# Side-chain changes in a minibinder against a GlcG/HbpS family protein

The target is a GlcG/HbpS family heme-binding protein from Gammaproteobacteria.

Target sequence: MTKSIATASINRETAVALIDAALAAARAIGIPAAVAVVDATGNLRAFERTDDAPFLTVDVAIDKAWSSASFGFPTHVWNDYVTNDPKVAPLAYRPRMVAVGGGYPILEDGKLIGGIGISGGNYQQDQGKRPAAPPLL

Starting binder sequence: SMTAKEKRYEAARKKVEKAVEKFKKKKEEGKLTDDNKIEAFEQLVALAAAYVEGGLDLEDFKKEFFEDLQ

This is the structural model for those sequences.
Amino acid sequence: MTKSIATASINRETAVALIDAALAAARAIGIPAAVAVVDATGNLRAFERTDDAPFLTVDVAIDKAWSSASFGFPTHVWNDYVTNDPKVAPLAYRPRMVAVGGGYPILEDGKLIGGIGISGGNYQQDQGKRPAAPPLL
Amino acid sequence: SMTAKEKRYEAARKKVEKAVEKFKKKKEEGKLTDDNKIEAFEQLVALAAAYVEGGLDLEDFKKEFFEDLQ
């Protein structure tokens, strides 16, 4: 009987292609964005950020990728779980366990190979020192 | 008949078509908000992830959908 299990992680080429697709979407829509891909062990594999995305989006995108890869389901599903079950809600306070939509597991043939996370919004209306609208995440 | 990969692609494609139509309609009406942009962005990224699961070409994904958003 073996003492280990095999795992597979997203390769560099696919992670970069996903990042490129997400950035093209952000450009076409006209939204600033940070986009992160983690591998099956939650380690950062690829990352890009548009020039106008505020720096808070960096860790948020990375943690969304991490959270969705860890749970194997999207972070908006995690948000629903946390919101509707008081026994689970305290887990949302754990570092990196992001309960905000924008994280998605990456699967190949039904097996988890990583996660992608996106964070962004139009922060140009928020001048940082006065609230005009909440930042979008 | 359709493979499991093709079924996952088709399901994801339908979601994106709805999101793109919603985005275009709001843009044409002058009602586009940051929330509408975030929703469209999230749906396009979810589709890109579904392309990986389905074993489909991400370059074809970009060509198919982003020419429609121009």
């Amino acid at each position: 009987m073996t003492k280990s299990i095999a795992t597979a992680s997203i390769n560099r080429e696919t992670a970069v292609a996903l990042i490129d697709a997400a950035l093209a979407a952000a450009r076409a829509i006209g939204i600033p964005a940070a986009v992160a891909v983690v591998d099956a062990t939650g380690n950062l594999r690829a990352f890009e950020r548009t020039d106008d995305a505020p720096f808070l989006t960096v860790d948020v995108a990375i943690d969304k990728a991490w959270s969705s890869a860890s749970f194997g389901f999207p972070t908006h599903v995690w948000n629903d779980y946390v919101t509707n079950d008081p026994k689970v809600a305290p887990l949302a306070y754990r570092p990196r366990m992001v309960a905000v939509g924008g994280g998605y597991p990456i699967l190949e043939d039904g097996k988890l190979i990583g996660g992608i996370g996106i964070s962004g919004g139009n922060y140009q209306q928020d001048q940082g020192k006065r609230p005009a609208a909440p930042p979008l995440l | 008949s359709m493979t499991a990969k093709e079924k996952r692609y088709e399901a994801a494609r339908k979601k994106v078509e709805k999101a793109v139509e919603k985005f275009k309609k709001k843009k044409e009406e002058g009602k586009l908000t940051d929330d509408n942009k975030i929703e469209a962005f999230e749906q396009l990224v979810a589709l890109a992830a579904a392309y990986v699961e389905g074993g489909l070409d991400l370059e074809d994904f970009k060509k198919e959908f982003f020419e429609d958003l121009q």

All structures and all effects on binding described here are computational estimates, not measurements.

## 1. V45G+L58I

The predicted interaction between the target and the V45G+L58I variant suffers greatly, so the starting design remains the current lead. Binder V45, in helix 2, sits among target A22, Y104, I116 and I118, while binder L58, in helix 3, meets target A17 and L18. The variant cannot be placed reliably on the target. Glycine removes a nonpolar side chain and tends to destabilize helices, a plausible cause, although L58I may contribute.

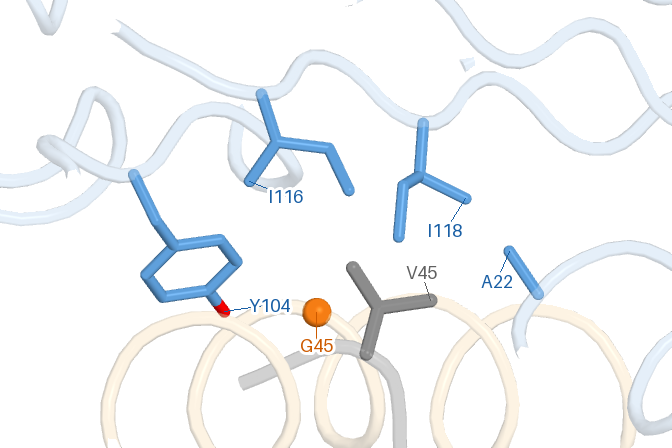
V45G beside target A22, Y104, I116 and I118, with the old side chain in gray, the new residue in orange and target residues in blue. These views use one predicted model apiece and draw its polar contacts as dashes; a bond that most other predictions lack is treated as absent in the text.

## 2. E42D+E53R

As modelled, the E42D+E53R variant may well bind far less tightly than the current lead. In binder helix 2, E42 lies against target G102 and I118, and E53 contacts target L107, their backbones sharing a hydrogen bond. No dependable binding mode emerges afterward. Aspartate shortens the reach at one position and arginine reverses the charge at the other; either could be responsible.

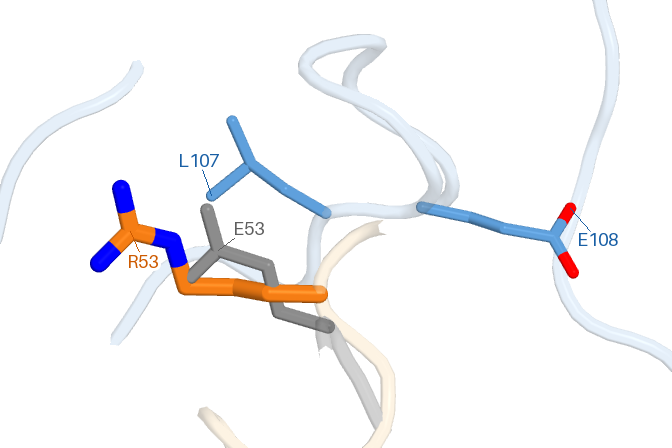
E53R with target L107 and E108.

## 3. F41K+F66N

The F41K+F66N variant is expected to bind much less strongly. Binder F41, in helix 2, occupies a hydrophobic patch formed by target A22, A25, A26, I31, A33 and I118. Binder F66, in helix 3, covers target A21, A24 and A25. With both rings gone, the binder's position becomes uncertain, probably because charged and polar groups give up water at these surfaces without finding new partners.

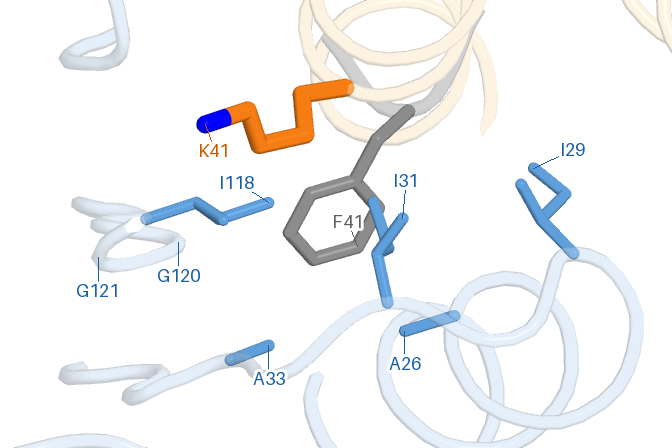
F41K with nearby target residues, including A26, I31, A33 and I118.

## 4. E53Y+K62R

The prediction for E53Y+K62R is that binding is sharply down. In the current lead, E53 touches target L107, and K62, in helix 3, touches target A21. The variant's complex is too uncertain to assign new contacts. Tyrosine trades a charge for a ring and arginine enlarges a positive group, but their effects cannot be separated.

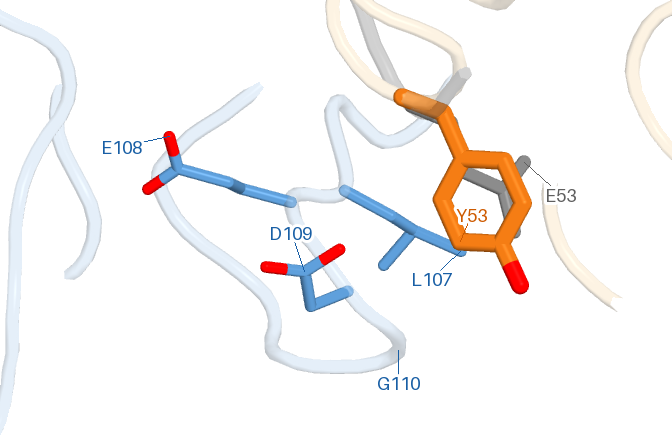
E53Y with target L107, E108, D109 and G110.

## 5. V45I+F66W

Relative to the current lead, V45I+F66W is predicted to bind far worse. Binder V45 already fits against target A22, Y104, I116 and I118, and binder F66 against alanines of the target helix. Both replacements are larger hydrophobic residues, yet no convincing complex forms. The fit may leave little room for added bulk at one or both positions.

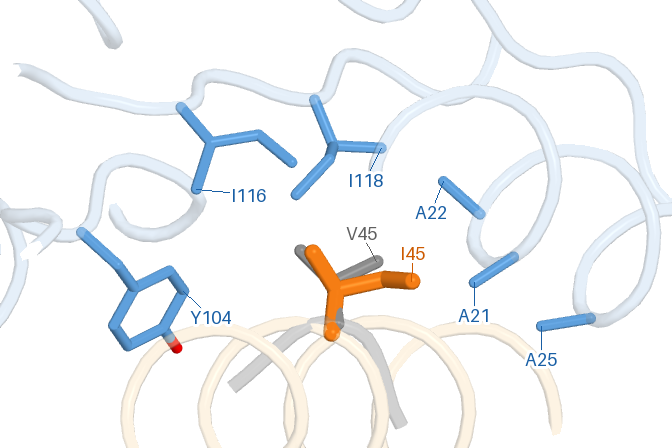
V45I with target A21, A22, A25, Y104, I116 and I118.

## 6. E53Y+L69F

Computed binding after E53Y+L69F appears greatly reduced. Binder L69, in the C-terminal loop, originally rests on target A28, and binder E53 on target L107. Neither new ring can be located with confidence at the interface. E53Y is common to this loss and that of variant 4, which casts suspicion on it without isolating it.

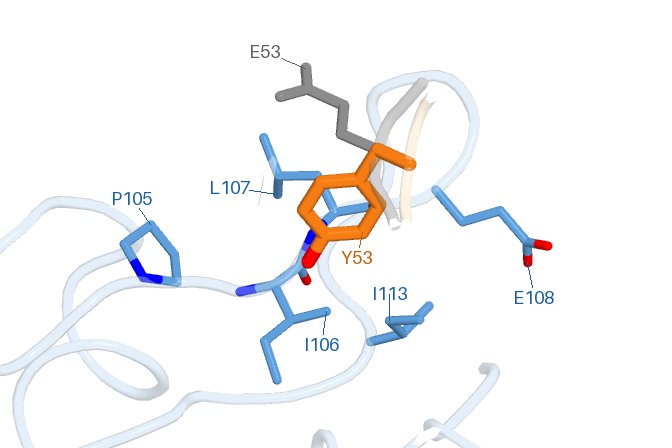
E53Y, superimposed on the earlier design's pose, with target P105, I106, L107, E108 and I113.

## 7. V52Y+K62P

The modelled interaction between the target and the V52Y+K62P variant suffers severely. Binder V52, in helix 2, nestles against target T14, L18 and I106, and binder K62 meets target A21. The variant has no well-defined placement. Tyrosine may be too large for the valine site, and proline, lacking a backbone hydrogen-bond donor, may distort helix 3.

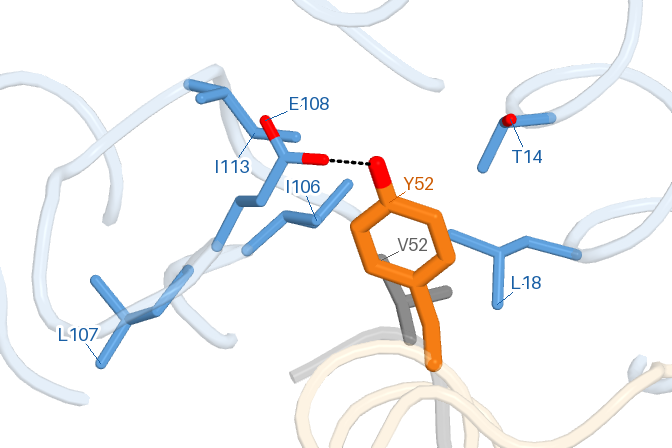
V52Y with nearby target residues, including T14, L18 and I106.

## 8. Q43K+A49V

As modelled, the Q43K+A49V variant may well bind far more tightly than the current lead, and both changes are carried forward. Both lie in binder helix 2, where position 43 has no persistent target contact before or after. Binder A49 only grazes target L18, P105 and I116, whereas V49 settles against target I106. Meanwhile, binder V52 loses target I106 and binder F66 loses target A21. Better filling of a nonpolar gap by valine is a reasonable inference, though an indirect contribution from Q43K remains possible.

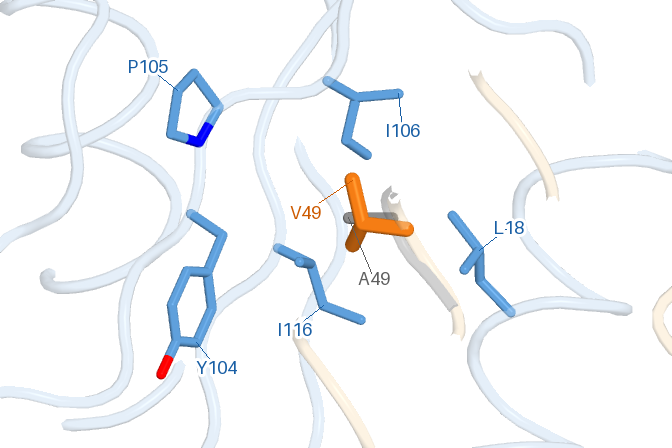
A49V with target L18, Y104, P105, I106 and I116.

## 9. A4P+F66Y

The A4P+F66Y variant is expected to bind much less strongly than the new lead, which is retained. Binder position 4, in helix 1, makes no steady contact as either residue. Binder F66 now spans target A24 and A28, but Y66 keeps only A24. Binder V45 also loses target Y104, and binder K62 loses target A24. The added hydroxyl may suit the alanine surface poorly, or proline may disturb helix 1.

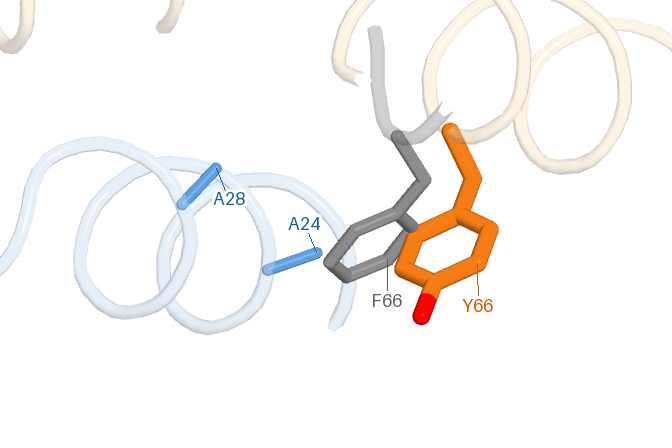
F66Y with target A24 and A28.

## 10. E53I+L69V

The prediction for E53I+L69V is that binding is steeply down. In the current lead, E53 contacts target L107 and hydrogen-bonds to its backbone; I53 instead meets target I106 and E108. Shortening binder L69 removes its contact with target A28. Binder V49 gains target L18, but binder V45 loses target Y104 and I116, and binder V52 loses target T14. The new contacts apparently fail to offset the lost packing and hydrogen bond.

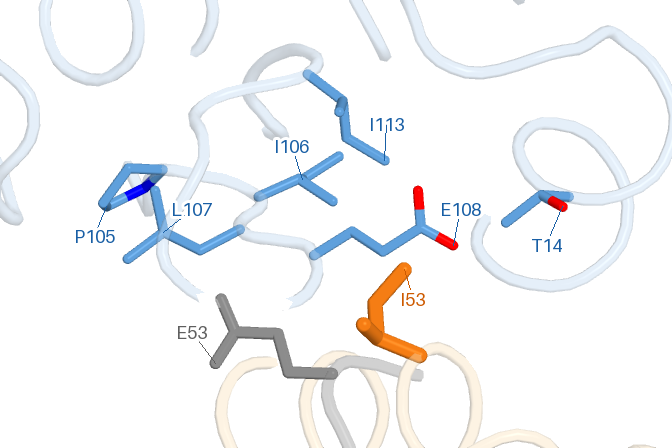
E53I with nearby target residues, including I106, L107 and E108.

## 11. F41V+V52I

Relative to the current lead, F41V+V52I is predicted to bind far worse. Binder F41 reaches from target A22, A25, A26 and I29 across to I31, A33 and I118, while binder V52 touches target T14 and L18. The variant yields no trustworthy arrangement. Valine is probably too short to replace the ring, although crowding by I52 is also possible.

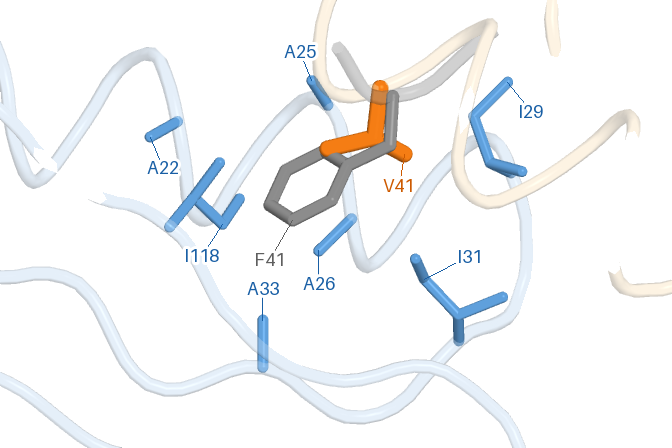
F41V with target A22, A25, A26, I29, I31, A33 and I118.

## 12. F41Y+V49D

Computed binding after F41Y+V49D appears much reduced. Binder F41 sits in its nonpolar patch and binder V49 against target I106, and the geometry after the changes is unresolved. Burying a hydroxyl or, especially, a carboxylate without a polar partner is costly and could account for the loss.

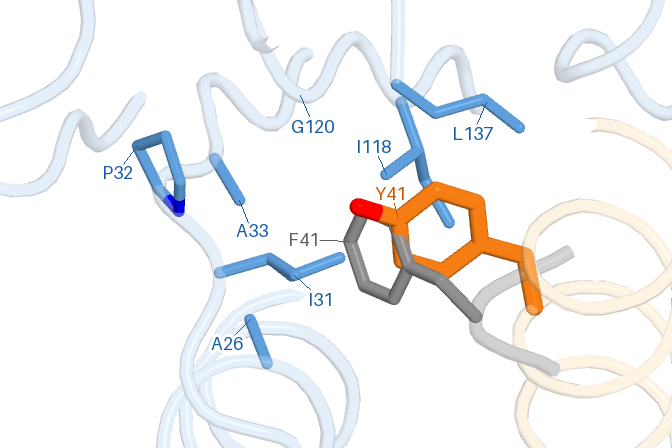
F41Y with nearby target residues, including A26, I31, A33 and I118.

## 13. K37L+F66L

The predicted interaction between the target and the K37L+F66L variant suffers heavily. Binder K37, in helix 2, lies along target I29 and I31, whereas L37 keeps only I31. Binder position 66 shifts from target A24 and A28 to A21, A24 and A25. Binder F41, V45 and K62 lose target A22, I116 and A24, respectively, suggesting a poorer fit beyond the changed sites.

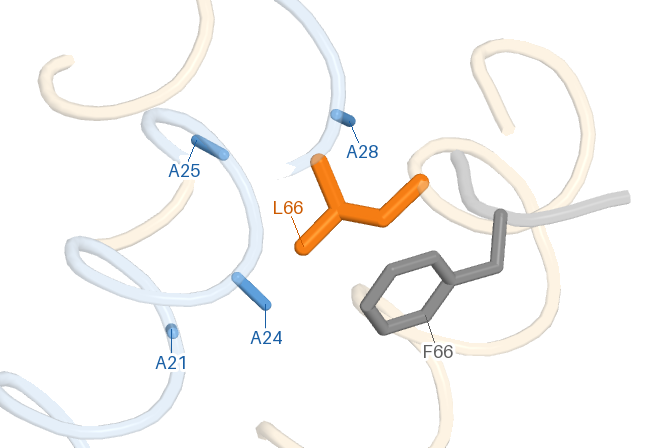
F66L with target A21, A24, A25 and A28.

## 14. V49T+V52S

As modelled, the V49T+V52S variant may well bind far less tightly than the current lead. Binder T49 preserves the contact with target I106, but S52 merely brushes target L18, where valine engages both T14 and L18. Binder F66 also loses target A28. Each change introduces a hydroxyl, so reduced hydrophobic burial is a likely explanation.

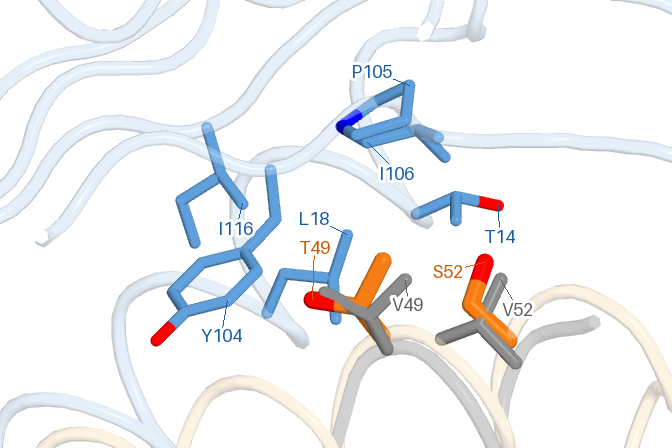
V49T+V52S with target T14, L18, Y104, P105, I106 and I116.

## 15. F23I+A46I

The F23I+A46I variant is expected to bind much less strongly. Binder F23, in helix 1, leans on target I29, which I23 scarcely reaches. Binder position 46, in helix 2, keeps its contact with target Y104, but binder E42 loses a backbone hydrogen bond to that tyrosine and V45 no longer touches it. Binder F61 loses target A21, while binder K27 gains a hydrogen bond to the target A28 backbone. The bulkier I46 may hold its neighbors away from the tyrosine, though F23I could matter as much.

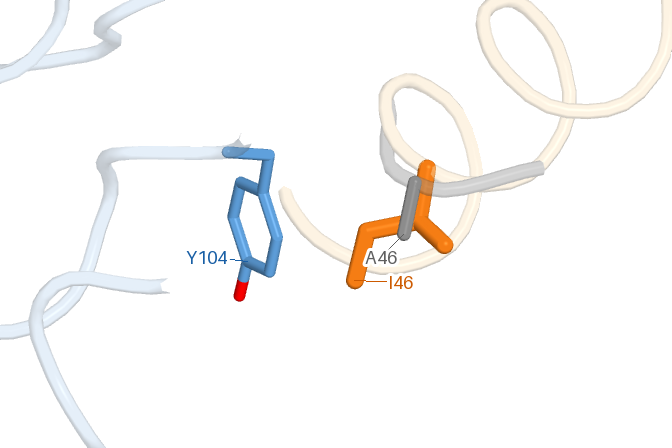
A46I with target Y104.

## 16. V20L+A40T

The prediction for V20L+A40T is that binding is up, and this variant becomes the current lead. Binder position 20, in helix 1, has no lasting target contact in either form. Binder position 40, in helix 2, meets target I29 as both alanine and threonine. The contacts do not explain the gain, and neither change can be credited alone.

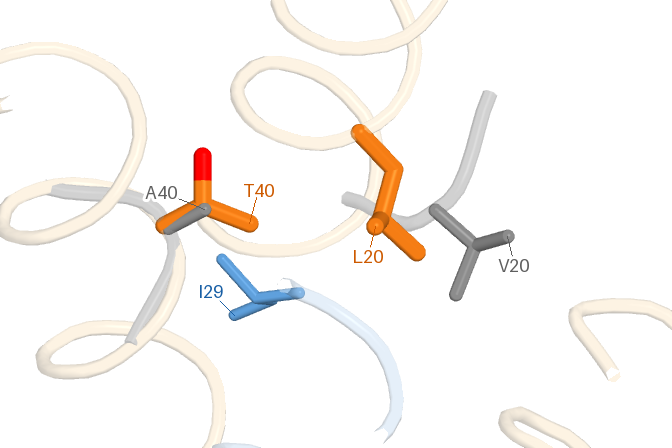
V20L+A40T with target I29.

## What the predictions favor

The best design overall carries V20L+A40T+Q43K+A49V and is predicted to bind far better than the starting design.

Final binder sequence: SMTAKEKRYEAARKKVEKALEKFKKKKEEGKLTDDNKIETFEKLVALAVAYVEGGLDLEDFKKEFFEDLQ

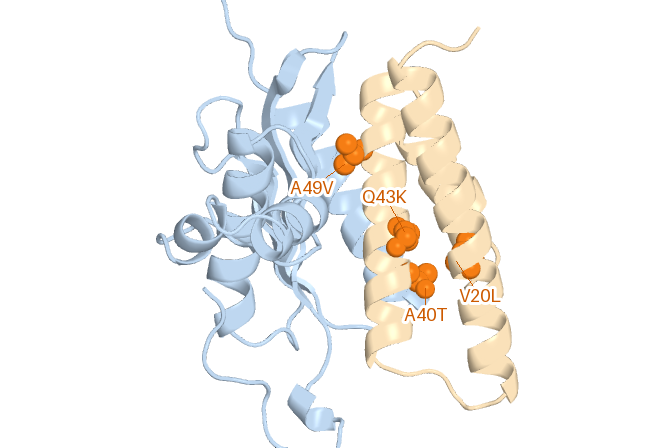
The whole final complex, with the target in pale blue, the binder in pale orange and side chains that differ from the start as orange spheres.

The predictions favor a largely hydrophobic, closely sized interface centered on binder helix 2. Because all changes come in pairs, preferences at single positions are inferences. The favored binder has phenylalanine at 41 for the patch around target A26, I31 and I118. It has compact valines at 45, 49 and 52, facing target Y104 and I116, I106, and T14 and L18, respectively. A small alanine suits binder position 46, and glutamate is preferred at 42 and 53, beside target Y104 and L107.

Around this center, binder F23, K37, T40 and L44 enclose target I29. Binder L58, F61, K62, F66 and L69 follow the alanine-rich target helix, with phenylalanine the preferred residue at 66.

The predictions argue against polar or charged groups at the hydrophobic positions, smaller replacements for the interface phenylalanines, extra bulk at binder positions 45, 46 and 52, and glycine or proline within the helices.